# Editing a minibinder against a RimI-like acetylase

The target is a ribosomal protein S18 acetylase RimI-like enzyme from Cellulomonadaceae, and the starting design is an 83-residue minibinder.

Target sequence: MPDLSTDPAPAASLDDLLVRRATIGDRDAVWPLVQEIPGDEPDRAAYDRSFGPLVSALDTYLVVAEDPTEGLVGYLLANYHRTMAAGGTVVWVEEVAVLPDVRGRGVGRALVAAAETWSRSVGAVRMSLATPLSGDFYRALGYREDATYFTTDLD

Starting design: RLKEEYILLRRELIKNDKNTAVVQLFEVRDNDGEISYQVEAFIYNKDGDIYVNVEERTKDKEKALKIYDILYEILKEIYKALQ

Predicted complex (target, then binder):
């Protein structure tokens, strides 16, 4: 179960960590990271069908955190869309996962920072997310808790 | 820690209900302000099978543009053959 709530701590540096856009060739390496998302049980065939469209979509930001020794250790998926009430483009962070073995080493913070940079580059006025975990990680990053997120499955 | 920022310079996407072909060119800027150019060309189908996956990175913009043009023409022919 991914727990990003303590990840913003200034503990061990990952100075060699590279945060970069995912490419189509990352499909197999990203799959284990997707399996760390709580609450969902993705199957590989459905994942395979989604990866190309997500990597190639212009309104989507799919980034990976790559360690020289461990390979891909985390990812973040976000997209933007227009709004009327918020007064412009907003970014929604849909997925964030970090491998359990490297949690607490700043990977989630690096991924979120990259998403914030991208959000500014696309002219977004806001970046938002929902988390099933306690909001301590995001509160430590300065995010405010604005609203309750509700879900219903559709047939 | 190294972070790369990407600016899309060129892109072509060809798609039907079976296959999607993408060729794109990014300007890439790293933390030190170094600029490079990344060309990507790939084809995937509706089931997620990957037929083409080409990546090239260079600091020479004119070279990157030539590679992009070549890959686009090749990609169109492979895409046509896959139909």

The binder meets the target mainly through its β-strands. Its first strand runs alongside a target strand, with binder Leu2 and Glu4 making backbone hydrogen bonds to target Leu17 and Val19. Further across the sheet, binder Phe26 rests on target Arg21, while binder Phe42, Tyr44 and Ile50 cover a helical patch that includes target Ile24, Gly52, Pro53 and Ser56.

Every structure and outcome here comes from computational prediction, with no laboratory measurement behind it. Each variant is built on the running best and compared with it.

## 1. Arg1 to Met, Leu13 to Met, Asn16 to Ser

With Arg1 to Met, Leu13 to Met and Asn16 to Ser, the variant is predicted to bind more tightly than the start and becomes the running best. Arg1 lay against target Leu17 and Ala110. Met1 keeps those contacts, reaches target Leu14 and Val19, and forms backbone hydrogen bonds with target Leu14 and Asp15.

An uncharged, flexible side chain plausibly suits this greasy patch. Met13 only grazes target Ser56 and Ser16 has no steady contact, so Met1 is the likeliest contributor, though it is not tested alone.

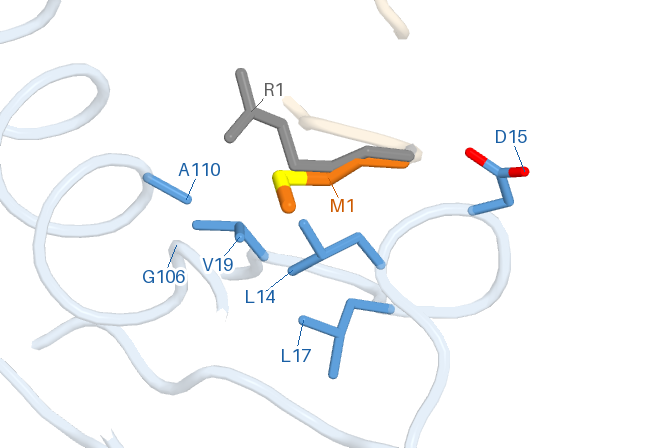
Arg1 to Met near target Leu14, Asp15, Leu17, Val19 and Ala110, with the old side chain in gray, the new one in orange and target residues in blue. In every panel, a dashed line is a polar contact in that particular model; the description keeps to bonds found in a majority of the models.

## 2. Phe42 to Asn, Ile50 to Ser

Changing Phe42 to Asn and Ile50 to Ser gives a variant that scores far below the running best. Asn42 still meets target Ile24 but loses the ring's contact with target Ser56. Ser50 hardly reaches target Ile24 and no longer touches target Arg27. Small polar groups probably leave the hydrophobic Ile24 poorly covered, and both edits are dropped.

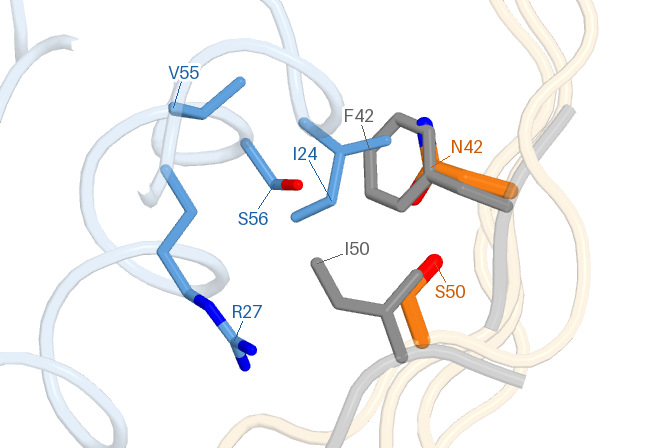
Phe42 to Asn and Ile50 to Ser, with target Ile24, Arg27, Val55 and Ser56.

## 3. Phe26 to Met, Glu40 to Lys

Phe26 to Met together with Glu40 to Lys is expected to make a weaker binder, so neither is kept. Both positions faced target Arg21: Phe26 packed against it and Glu40 formed a salt bridge. Met26 now just brushes it, and Lys40 has only faint contact with target Ala22 and Thr23. An aromatic face and a negative charge are natural partners for arginine, and losing both may explain the decline.

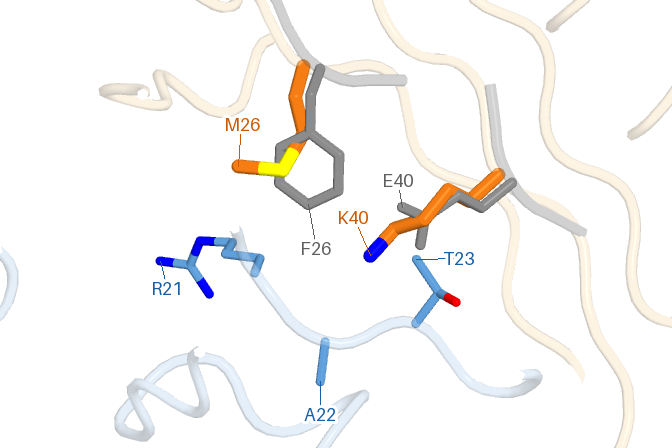
Glu40 to Lys and Phe26 to Met beside target Arg21, Ala22 and Thr23.

## 4. Glu5 to Lys, Glu40 to His, Phe42 to Ile

The combination of Glu5 to Lys, Glu40 to His and Phe42 to Ile underperforms badly in silico and is discarded. The original residues touched target Thr117, Arg21, and Ile24 with Ser56, respectively. The variant cannot be placed on the target with confidence, so there are no reliable new contacts to explain the result.

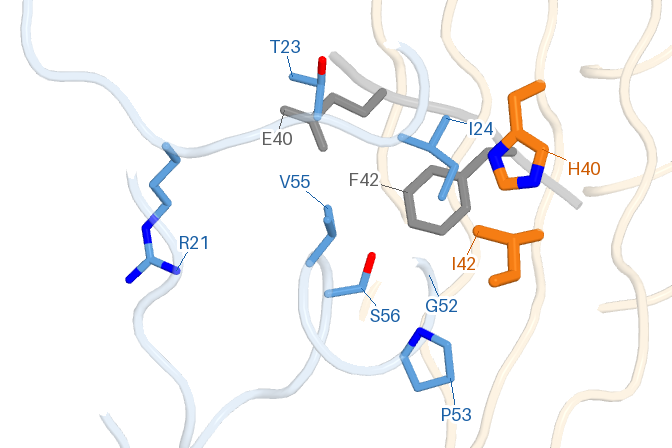
Phe42 to Ile and Glu40 to His, shown with target Arg21, Thr23, Ile24 and Ser56.

## 5. Glu4 to Arg, Tyr6 to Pro, Arg11 to Asn

A variant carrying Glu4 to Arg, Tyr6 to Pro and Arg11 to Asn is predicted to bind much more weakly and is set aside. Arg4 loses the backbone pairing with target Val19, Pro6 leaves target Arg21, and Asn11 gives up the hydrogen bond to the backbone of target Ser56.

The damage spreads: binder Leu2 loses its pairing with target Leu17, while binder Glu5 shifts toward target Tyr61 and Trp118. Proline lacks a backbone NH and fits poorly in strands, so it may have disturbed the whole edge, although the other edits could contribute.

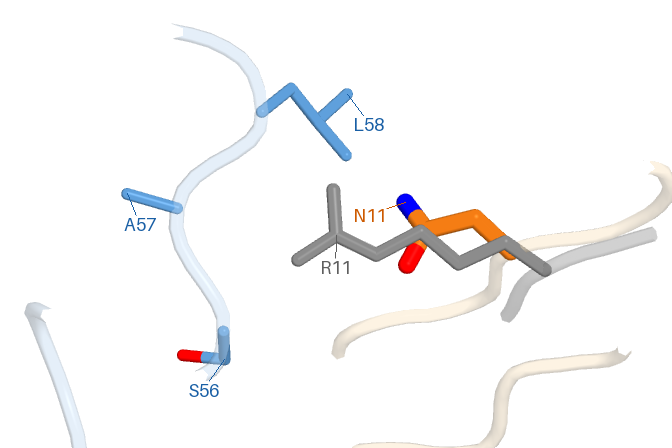
Arg11 to Asn next to target Ser56, Ala57 and Leu58.

## 6. Glu4 to Asp, Asn53 to Gln

Glu4 to Asp, paired with Asn53 to Gln, scores below the running best, which stays in place. Asp4 keeps the backbone bond to target Val19 but no longer lies against target Leu18. Gln53 keeps target Ile24 and adds Gly25. Aspartate's shorter reach and lower preference for strands offer one explanation, but the two edits cannot be separated.

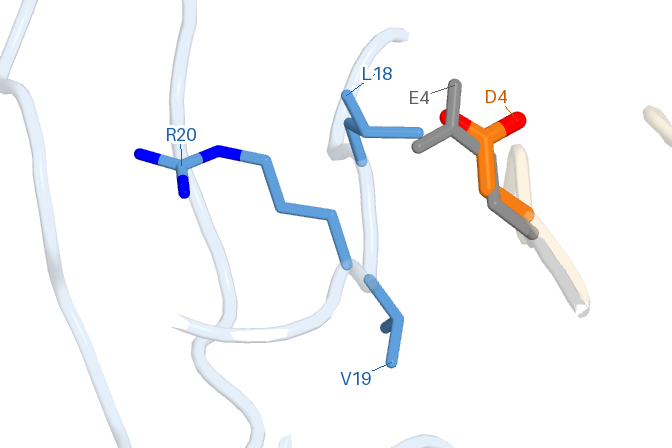
Glu4 to Asp alongside target Leu18, Val19 and Arg20.

## 7. Lys3 to Ile, Glu5 to Phe

Lys3 to Ile and Glu5 to Phe yield what is expected to be a stronger binder, and both carry forward. Lys3 made only glancing contact with target Val19 and Ala113, whereas Ile3 settles against target Val19 and Ala114. Phe5 rests on target Thr117, as Glu5 did.

This face of the first strand points toward largely nonpolar surface. Replacing charges with hydrophobic residues that favor strands probably improves the fit.

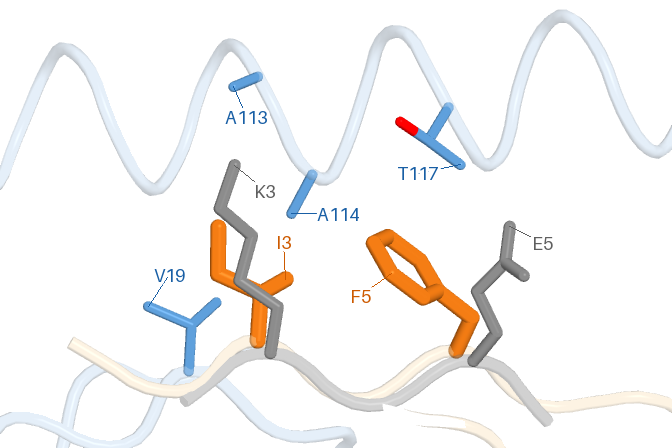
Lys3 to Ile and Glu5 to Phe facing target Val19, Ala113, Ala114 and Thr117.

## 8. Tyr6 to Asn, Leu8 to Tyr, Met13 to Arg

With Tyr6 to Asn, Leu8 to Tyr and Met13 to Arg, the variant scores about level with the running best and does not replace it. Asn6 keeps target Arg21 but loses Arg20, which binder Glu4 picks up. Tyr8 sits more firmly on target Leu58 than leucine did, and Arg13 skims target Ser56 and Ala57. These changes may cancel, or each may matter little.

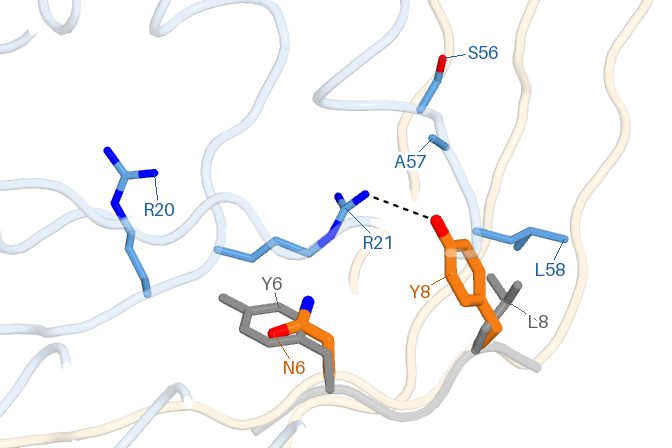
Tyr6 to Asn and Leu8 to Tyr, with target Arg20, Arg21 and Leu58.

## 9. Tyr6 to Gln, Tyr44 to Leu, Glu55 to Thr

Together, Tyr6 to Gln, Tyr44 to Leu and Glu55 to Thr underperform in silico and are not retained. Tyr44 covered target Gly52 and Pro53 and hydrogen-bonded to Ser56, but Leu44 touches only Gly52. Thr55 loses the hydrogen bond and packing with target Thr23.

Gln6 keeps target Arg21 alone, much as Asn6 did without evident cost. That points toward binder position 44 or 55.

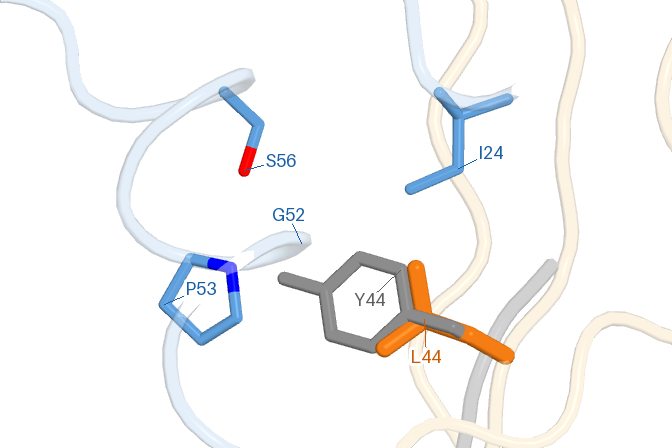
Tyr44 to Leu over target Ile24, Gly52, Pro53 and Ser56.

## 10. Tyr44 to Ser, Lys46 to Gln, Gly48 to Asn

The variant with Tyr44 to Ser, Lys46 to Gln and Gly48 to Asn is expected to be a far weaker binder, and it is dropped. Ser44 makes no steady contact, and Gln46 loses a light touch on target Arg49. Asn48 preserves the backbone bond to target Arg27 and adds contact with target Asp48 and Arg49.

Losing the ring is a likely cause. Glycine and proline present a shallow surface that a flat aromatic can cover and serine cannot.

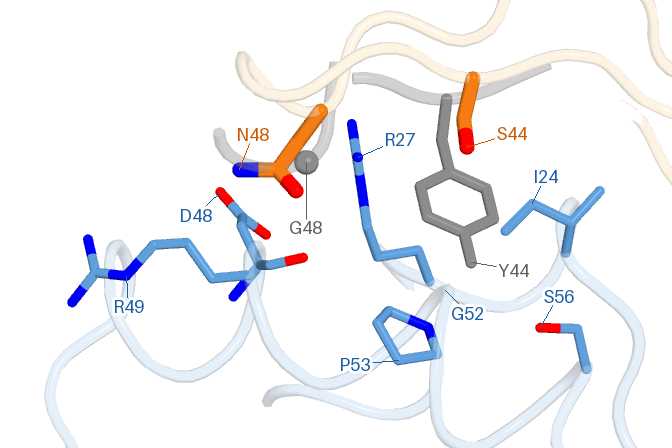
Gly48 to Asn and Tyr44 to Ser among target Arg27, Asp48, Arg49, Gly52, Pro53 and Ser56.

## 11. Tyr6 to Ala, Phe26 to Tyr

Tyr6 to Ala with Phe26 to Tyr is predicted to bind about as tightly as the running best, which stands. Ala6 loses target Arg20, still touches Arg21 and makes a backbone hydrogen bond to target Tyr61. Tyr26 lies on target Arg21 just as phenylalanine did. Binder position 6 appears not to need a large side chain, while position 26 keeps its aromatic face.

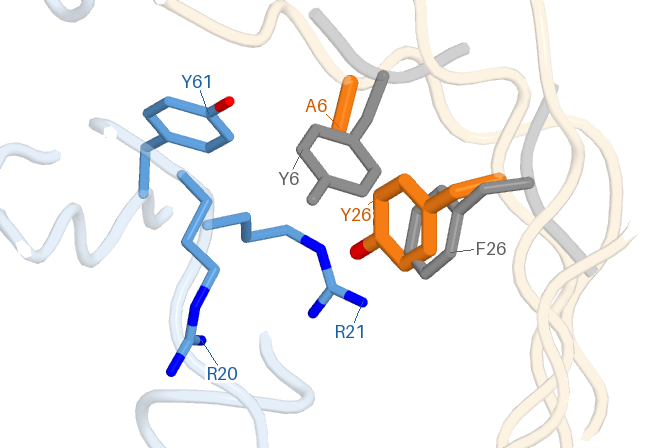
Tyr6 to Ala and Phe26 to Tyr near target Arg20, Arg21 and Tyr61.

## 12. Leu2 to Tyr, Met13 to Leu, Gly48 to Glu

Introducing Leu2 to Tyr, Met13 to Leu and Gly48 to Glu puts the variant below the running best, so none carries forward. Tyr2 maintains the backbone pairing but comes off target Leu18, and Leu13 loses a marginal contact with target Ser56.

Glu48 keeps the backbone bond to target Arg27 and meets target Asp48 and Arg49. The nearby aspartate could repel it, or the binder loop may prefer glycine's flexibility, but the contacts do not settle the cause.

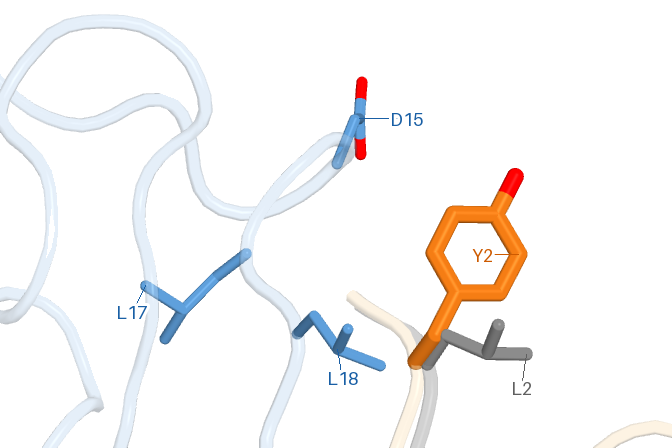
Leu2 to Tyr beside target Asp15, Leu17 and Leu18.

## 13. Tyr44 to Phe, Asn53 to Asp

Tyr44 to Phe and Asn53 to Asp leave the predicted binding essentially unchanged and are not adopted. Phe44 still covers target Gly52 and Pro53, although it has no hydroxyl to bond with target Ser56. Asp53 stays against target Ile24. Set beside the leucine and serine variants, this suggests that the ring at binder position 44 matters more than the hydrogen bond.

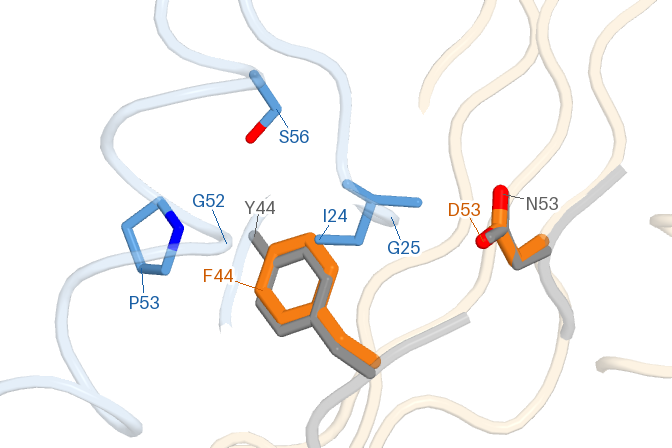
Tyr44 to Phe and Asn53 to Asp, with target Ile24, Gly25, Gly52, Pro53 and Ser56.

## 14. Lys46 to Glu, Gly48 to Asn

Lys46 to Glu plus Gly48 to Asn is predicted to bind more weakly, leaving the running best as it is. Glu46 loses the slight contact with target Arg49. Asn48 retains the backbone bond to target Arg27 and touches target Asp48, but binder Ile50 slips off Arg27.

Each variant replacing Gly48 has fared worse, always alongside other edits, so glycine may help shape this loop. The milder decline than in variant 10 also fits an added cost from Ser44 there.

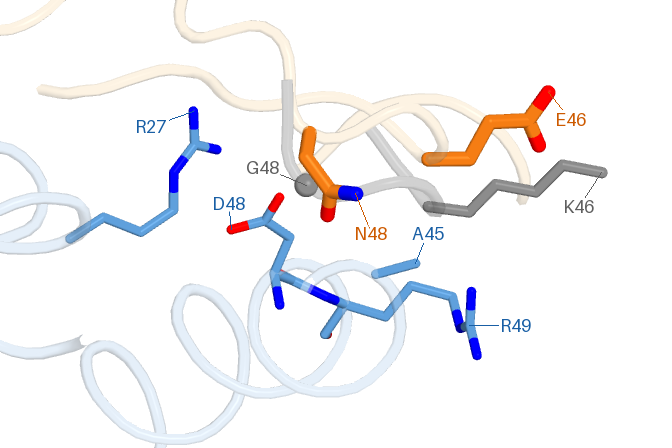
Gly48 to Asn and Lys46 to Glu near target Arg27, Ala45, Asp48 and Arg49.

## 15. Gln24 to Arg, Phe26 to Trp

With Gln24 to Arg and Phe26 to Trp, the variant outperforms the running best in silico and takes its place. Binder Gln24 had no steady contact, but the longer Arg24 donates a hydrogen bond to the backbone of target Val55. Trp26 remains on target Arg21, offering a broader ring system. Binder Tyr44 also gains a bond to the backbone of target Gly52. Either edit, or both, could account for the gain.

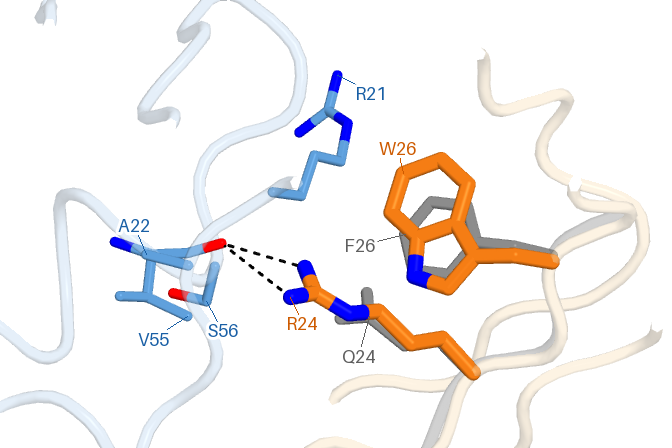
Gln24 to Arg and Phe26 to Trp facing target Arg21, Ala22, Val55 and Ser56.

## 16. Leu2 to Lys, Tyr44 to Phe

Leu2 to Lys with Tyr44 to Phe scores about the same as the running best, and neither edit is kept. Lys2 preserves the backbone bonds to target Leu17 and Val19 and lies against target Leu18. Phe44 gives up the hydrogen bonds to target Gly52 and Ser56 while still covering Gly52 and Pro53. Once again, the hydroxyl appears dispensable.

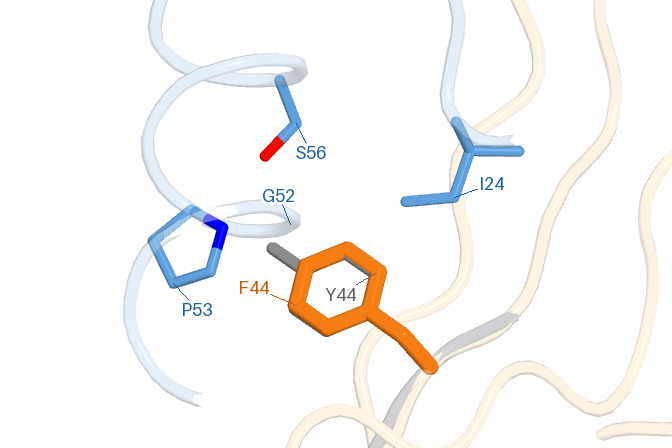
Tyr44 to Phe above target Ile24, Gly52, Pro53 and Ser56.

## The overall best design

Variant 15 is the overall best. It has a confidently modelled interface and is predicted to bind far more tightly than the start. It carries Arg1 to Met, Lys3 to Ile, Glu5 to Phe, Leu13 to Met, Asn16 to Ser, Gln24 to Arg and Phe26 to Trp.

Final design: MLIEFYILLRREMIKSDKNTAVVRLWEVRDNDGEISYQVEAFIYNKDGDIYVNVEERTKDKEKALKIYDILYEILKEIYKALQ

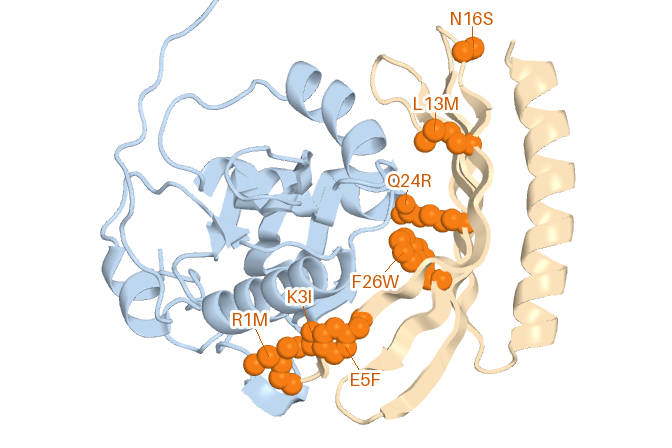
The whole final complex, with the target in pale blue, the binder in pale orange and side chains that differ from the start as orange spheres.

## What this target wants from a binder

Because the edits came in groups, preferences at single positions remain inferences. The predictions favor an intact first strand, paired through binder positions 2 and 4 with target Leu17 and Val19. Hydrophobic residues suit binder positions 1, 3 and 5, facing target Leu17, Val19, Ala110, Ala114 and Thr117.

Across the sheet, they favor an aromatic at binder position 26 against target Arg21, Phe42 and Ile50 around target Ile24, and tyrosine or phenylalanine at position 44 over target Gly52 and Pro53. Binder Arg11 and Arg24 supply long hydrogen-bond donors that reach the backbone of target Ser56 and Val55. Binder positions 6 and 13 look more forgiving.

The predictions argue against proline in the first strand, small polar residues at binder positions 42, 44 and 50, and replacing Glu40 with lysine or histidine near target Arg21. More tentatively, they favor leaving binder Glu4, Gly48 and Glu55 as they are.